# Nanobody substitutions against a spore coat protein

The target is a spore coat protein from Xanthomonadales.

Target sequence: MFQKKVALAVALMSLSGFAMGAPGATASSSFQVKLTISKACSVSTSGLLDLGTVSADSTNDVTQNASNINVKCSKTTAYKIGLKPGSNSANGTGTMAGSSGNTDTVSYALYQDAANSSPWGNTAGTNTKDAVGNGTTQNYTVYGKVLGTSLNVTPDVYTDTVAVTVTY

Starting nanobody, numbered sequentially along the chain: QLQLVESGGGLVQAGGSLRLSCTASGSAYLMGWFRQGPGKEREFVASIDLGGGSTYYVDSVKGRFTISRDNAKNTLYLQMNSLKSEDTAVYYCAAGRDSDTGAFDHWGKGTRVTVSS

The predicted pose of the binder on its target:
Amino acid sequence: MFQKKVALAVALMSLSGFAMGAPGATASSSFQVKLTISKACSVSTSGLLDLGTVSADSTNDVTQNASNINVKCSKTTAYKIGLKPGSNSANGTGTMAGSSGNTDTVSYALYQDAANSSPWGNTAGTNTKDAVGNGTTQNYTVYGKVLGTSLNVTPDVYTDTVAVTVTY
Amino acid sequence: QLQLVESGGGLVQAGGSLRLSCTASGSAYLMGWFRQGPGKEREFVASIDLGGGSTYYVDSVKGRFTISRDNAKNTLYLQMNSLKSEDTAVYYCAAGRDSDTGAFDHWGKGTRVTVSS
């Protein structure tokens, strides 16, 4: 006599979320495109600081200005403008020399302002002009002074060369 | 003559925060902060233009300091976060009124910030 044993097999069907419009597999990677742009400044001068003509018997101070310094620094670049007379002075003072054979000199001072209250020299953090570049040319005015007590010299043309330094 | 008056300096623990203010007696095209630490040159910290959209920072303060201005009040701010001992300095407010230059021609008397470890 055969007894049929009925074994109930339960098939488990897993339902995956592979429903309609199944997304494809994606593998991804990346690489950088790199450009390094460094800070840059340039400086130029246009013309001279001409203190003019005065009589040797004058006792009046001589003051003049020139908007003759042009600086272009890259955007966000902090910079300093320093002035060095031919004496290599750092305090904004220099001496002008006459023609060959003239041993007289005329002392002068350079300033950042029309009131001649802020010397313009080359000591960073003290007497340089502090500024920030914007990628365009920025124009600066130099103010010069000769004391009226310095004018009793041989009649001549007195000159000095001032170096302009931009530090950034 | 443009007058600049700083406030908000003081003693703070490392990792702390301070907010500096500078009240100007008039408007300026450029405003900024400089600082001078013990035995150091005065250095640029940050600047902001009149529109408030162009801010500039020295690398050592980027991400920690925020410059802002209120043009209606002629007031400049420096929010200083995550302060370090090397931030100890006298902080100077500075301004430029000449739109043709990047120069800072007007200066405050400074406010002292001391960061203790």

Every structure and change in binding described here is predicted, not measured.

## The central phenylalanine and outlying positions

What do G51S and F104Y do to the starting nanobody?

Computed binding goes down sharply. The binder's Phe104 makes a backbone-to-backbone hydrogen bond with target Asp130 and rests against target Ala131 and Val132. The mutant cannot be placed reliably, so its contacts are unknown, and neither substitution can be blamed separately.

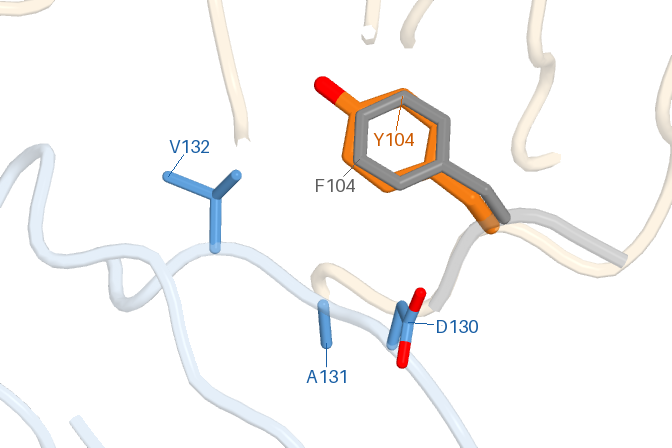
F104Y beside target Asp130, Ala131 and Val132, with the old side chain gray, the new one orange and target residues blue. Only one of the repeated predictions is pictured each time, with dashes for its possible hydrogen bonds; the text goes by what most predictions agree on, which may be fewer bonds.

What about G52D alone?

It is expected to help, and this mutant becomes the parent sequence, on which further substitutions are made. Neither Gly52 nor Asp52 touches the target steadily. Elsewhere, binder Arg42 gains a hydrogen bond to target Lys80 involving the backbone, so the benefit may be indirect.

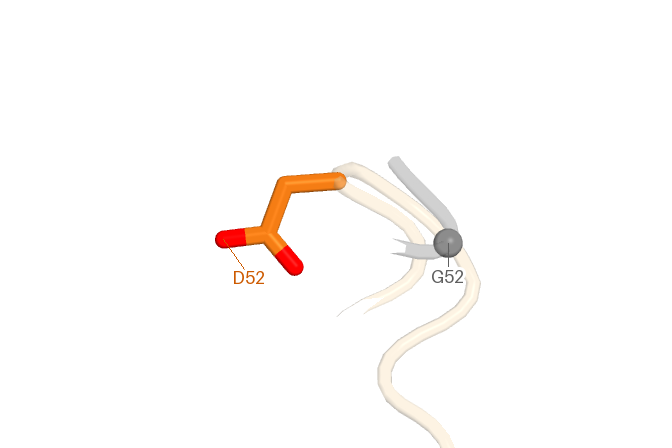
G52D, with no target residue near enough to draw.

## Position 56 and the long binding loop

How does Y56D fare with F104G?

The calculation strongly disfavors the pair. Binder Tyr56 lies against target Thr76, and Phe104 against target Ala131 and Val132. No dependable complex emerges for the mutant, plausibly because removing both rings strips away much of the nonpolar contact surface.

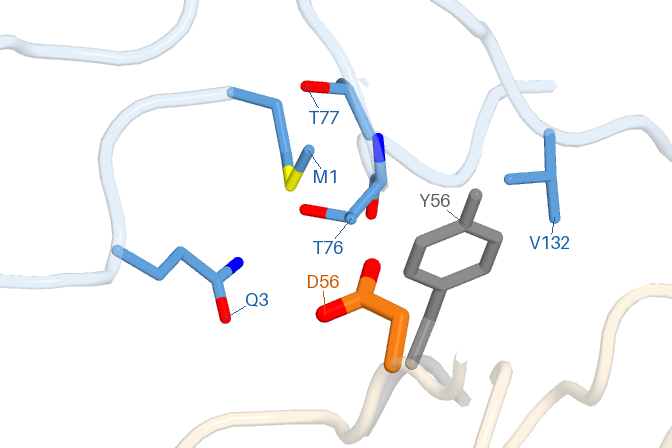
Y56D laid onto the parent's pose, near target Thr76, Thr77 and Val132.

What happens when T101K accompanies F104M?

Predicted affinity is far lower. Binder Thr101 sits against target Tyr140 in the parent sequence, but the mutant's placement is uncertain. Lysine adds length and charge, while methionine replaces a flat ring with a flexible chain; either could spoil the fit.

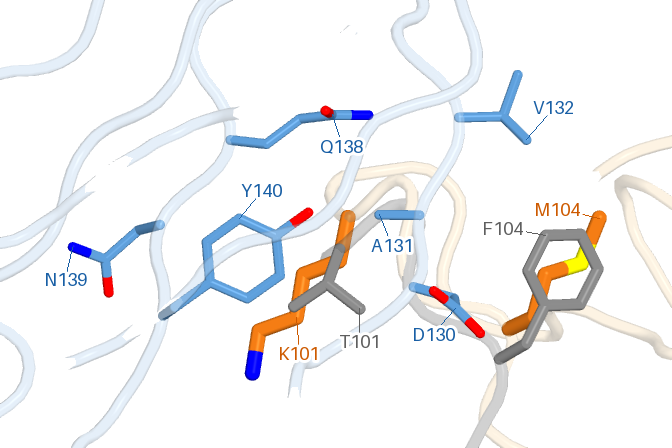
F104M and T101K with target Asp130 to Val132 and Gln138 to Tyr140.

Does Y56L make a difference?

Computed binding is essentially unchanged, and the parent sequence stays. Where Tyr56 meets only target Thr76, Leu56 also reaches Ala78 and Val132. Binder Phe104 gains contact with target Asp130, but binder Arg42 and Phe44 lose their links to target Lys80 and Val132, respectively. The gains and losses may cancel.

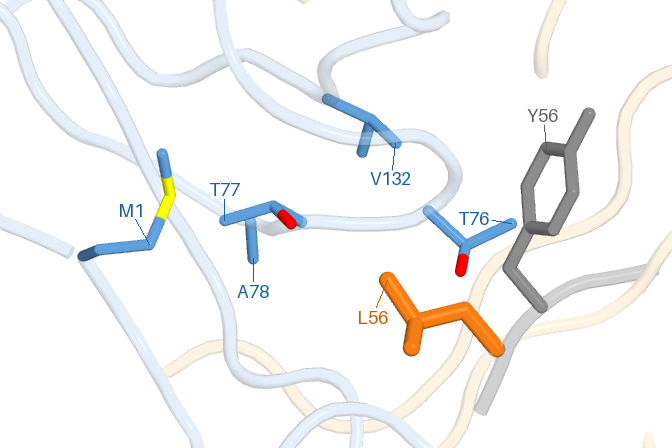
Y56L among target Thr76, Thr77, Ala78 and Val132.

What comes of combining G102A and F104H?

By the model, this mutant is much less likely to bind. Binder Gly102 hydrogen-bonds through its backbone to target Val132 and Tyr140, close to where Phe104 sits. The mutant has no trustworthy structure, but an added methyl could crowd those bonds, and histidine may be too polar for the ring's site.

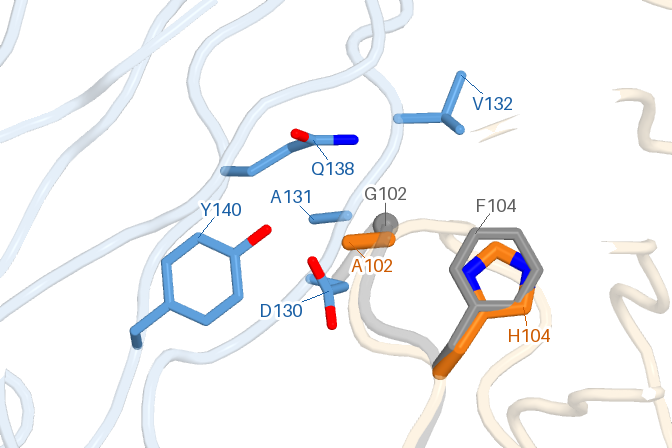
G102A and F104H overlaid on the parent's pose, near target Asp130, Val132 and Tyr140.

And G102L with D105S?

Together they are expected to hurt badly. Leucine adds bulk where Gly102 approaches the target backbone, and serine cannot form the salt bridge that binder Asp105 makes with target Lys129. Both are possible causes, though the model settles on no arrangement to inspect.

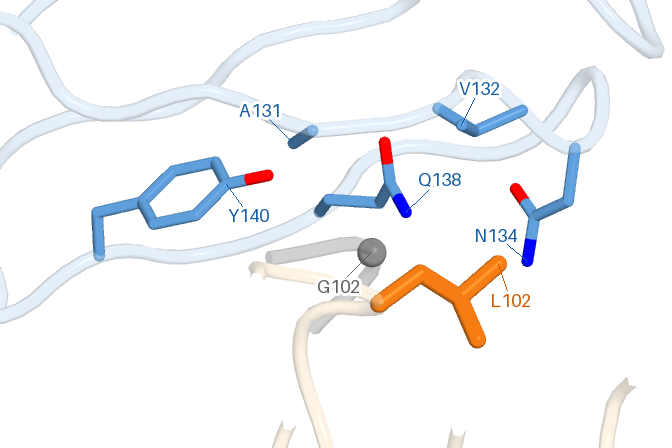
G102L near target Val132, Asn134, Gln138 and Tyr140.

What does F104Y do by itself?

Predicted affinity falls steeply, and no reliable bound position remains. Tyrosine differs from Phe104 by just a hydroxyl, which suggests that the ring's site beside target Ala131 and Val132 is particular about shape and polarity. This substitution could by itself account for the result with G51S.

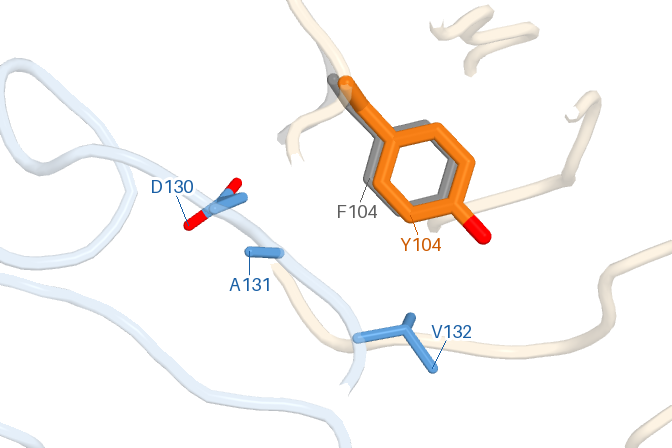
F104Y next to target Asp130, Ala131 and Val132.

How does F104Y behave alongside T101L?

This mutant is also heavily disfavored by the calculation. Leucine replaces the threonine that meets target Tyr140, but the complex is too uncertain to assign new contacts. Since F104Y is so costly alone, little can be learned about Leu101 except that it offers no rescue.

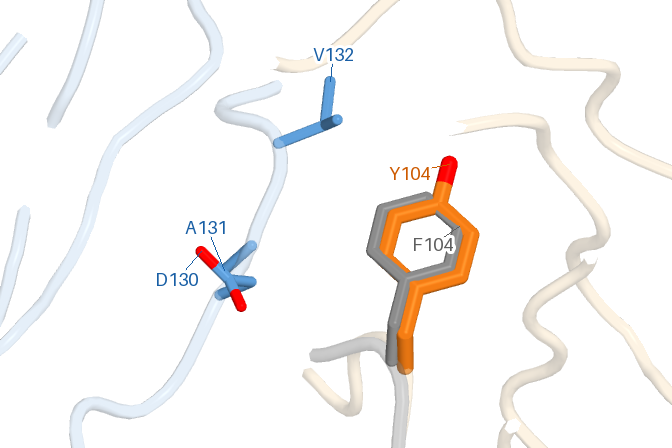
F104Y superimposed on the parent's pose, beside target Asp130, Ala131 and Val132.

## Around target Thr76, Ala78 and Val132

What if Y29H is paired with Y56L?

Computed binding goes up, and both substitutions enter the parent sequence. Leu56 again spans target Thr76, Ala78 and Val132, with the same gains and losses elsewhere. Y56L alone is neutral, so His29 appears to make the difference in this setting. The contacts do not say why, as neither Tyr29 nor His29 steadily meets the target.

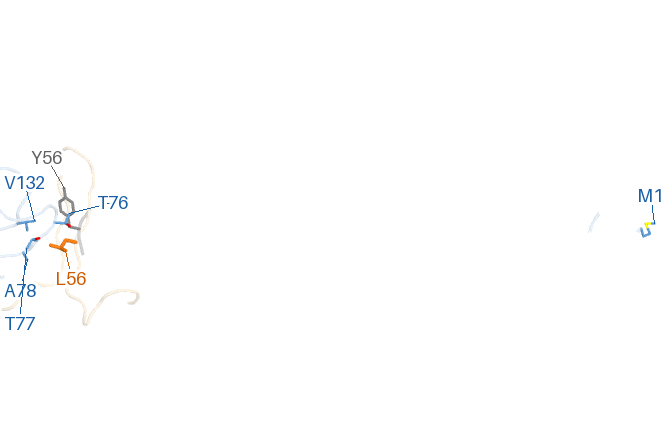
Y56L facing target Thr76, Thr77, Ala78 and Val132.

Where do L56F and D105E lead?

To much lower predicted affinity. Phe56 keeps only target Thr76 of leucine's partners, and Glu105 loses the salt bridge to target Lys129. Glutamate has aspartate's charge but is longer, so that bridge probably depends on reach. The cost cannot be divided between the substitutions.

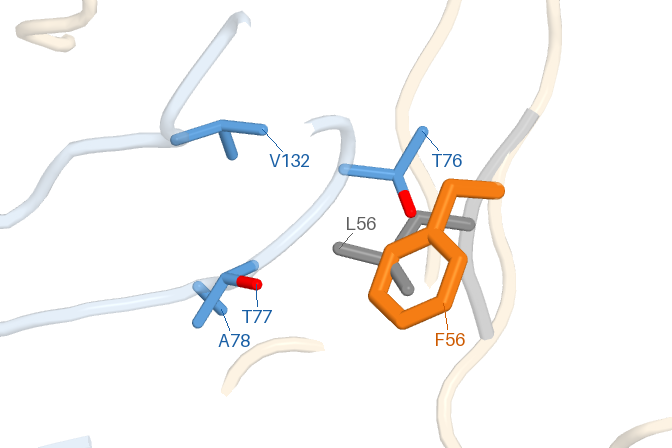
L56F with target Thr76, Thr77, Ala78 and Val132.

How do L56Y and T101Q compare with the parent sequence?

The mutant is less likely to bind, by the model. Tyr56 retains target Thr76 and Val132 but gives up Ala78, and binder Phe104 no longer presses against target Asp130. Gln101 stays on target Tyr140 and adds a hydrogen bond to the backbone of Asn139. That bond and new contacts from binder Phe44 and Ala103 apparently do not compensate.

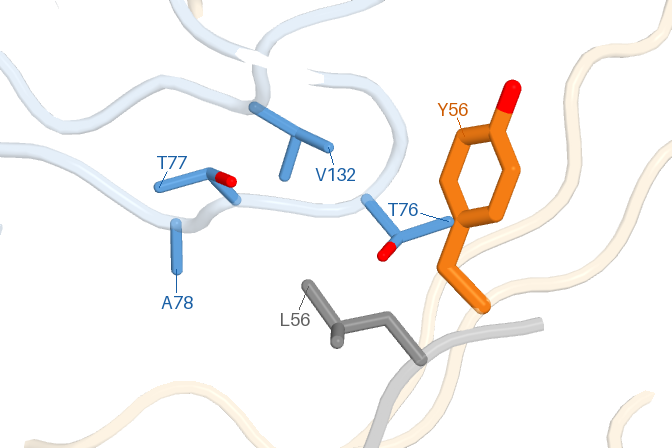
L56Y beside target Thr76, Thr77, Ala78 and Val132.

What is the effect of S47T?

It is expected to hurt a great deal. Serine and threonine both only graze target Val132, yet other contacts disappear: binder Leu56 leaves that valine, Phe104 stops leaning on target Asp130, and Asp105 loses its bridge to target Lys129. The extra methyl may shift how the nanobody sits.

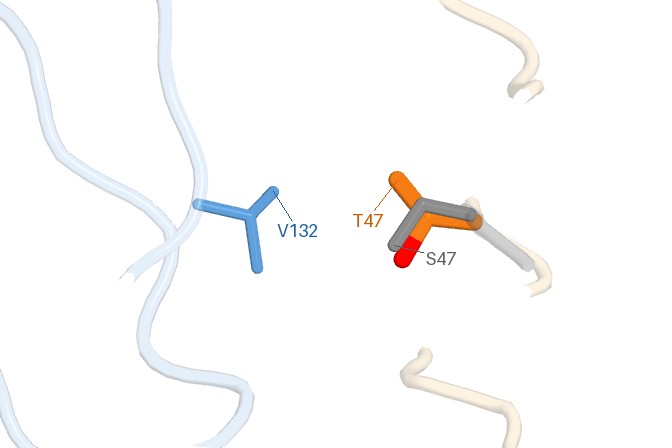
S47T near target Val132.

## Positions 55 and 56, and the loop by target Asn139

What follows from L56W with G102Q?

Computed binding drops a long way. Trp56 touches only target Thr76. Gln102 keeps the backbone bond to target Val132 and reaches Asn134 and Gln138, but loses the bond to Tyr140. Binder Arg42 and Phe44 regain their earlier contacts, while Phe104 eases off target Asp130. Either larger side chain may fit poorly.

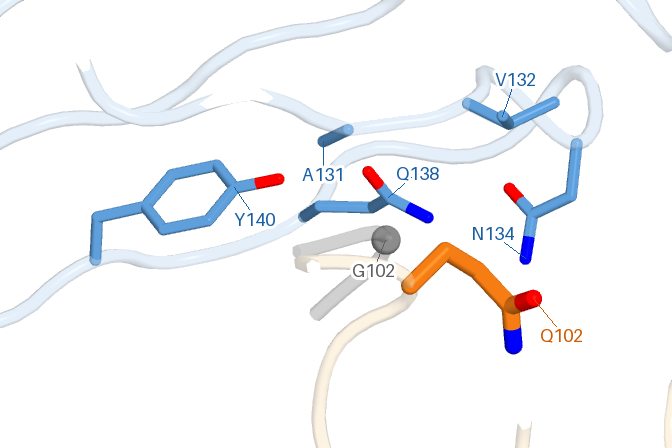
G102Q among target Val132, Asn134, Gln138 and Tyr140.

What about T55V together with D100N?

Predicted affinity is higher, and both are kept. Val55, like threonine, only brushes target Thr76. Asp100 has marginal contact with target Gln138 and Asn139, whereas Asn100 forms a backbone-to-backbone hydrogen bond with Asn139. Losing the charge may let the loop settle closer, though neither substitution is tested alone.

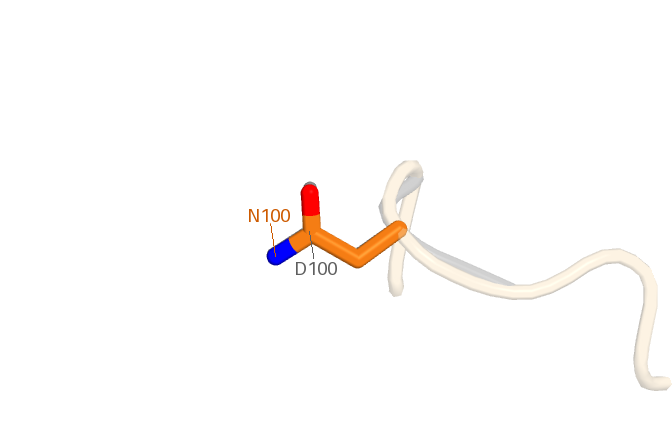
D100N, with no target residue close enough to show.

## The whole interface

The best design carries Y29H, G52D, T55V, Y56L and D100N. The calculation strongly favors it over the start and models its interface with confidence.

Final sequence: QLQLVESGGGLVQAGGSLRLSCTASGSAHLMGWFRQGPGKEREFVASIDLGDGSVLYVDSVKGRFTISRDNAKNTLYLQMNSLKSEDTAVYYCAAGRDSNTGAFDHWGKGTRVTVSS

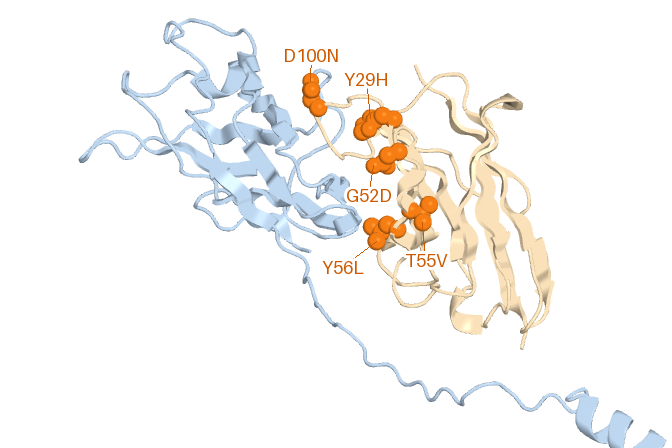
The final complex, with the target pale blue, the binder pale orange and side chains that differ from the start as orange spheres.

What does this target want from a binder?

The predictions favor a loop whose backbone pairs with the target's strands: binder Asn100 with target Asn139, Gly102 with Val132, and Phe104 with Asp130. They favor phenylalanine at 104 and, on evidence from paired substitutions, glycine at 102, threonine at 101 against target Tyr140, and aspartate at 105 opposite target Lys129.

Outside the loop, binder Arg42 forms a salt bridge with target Asp130, while binder Phe34, Glu41 and Phe44 touch target Asp130, Ala124 and Ala78, respectively; none of these is varied. Leucine at 56 covers target Thr76, Ala78 and Val132, although tyrosine does about as well in a direct comparison. Binder Asp52 and His29 are favored without steady contact.

The clearest things to avoid, by the model, are tyrosine at 104 and threonine at 47. Mutants with other replacements at 104, or larger residues at 101 or 102, are also disfavored, though each carries a second substitution.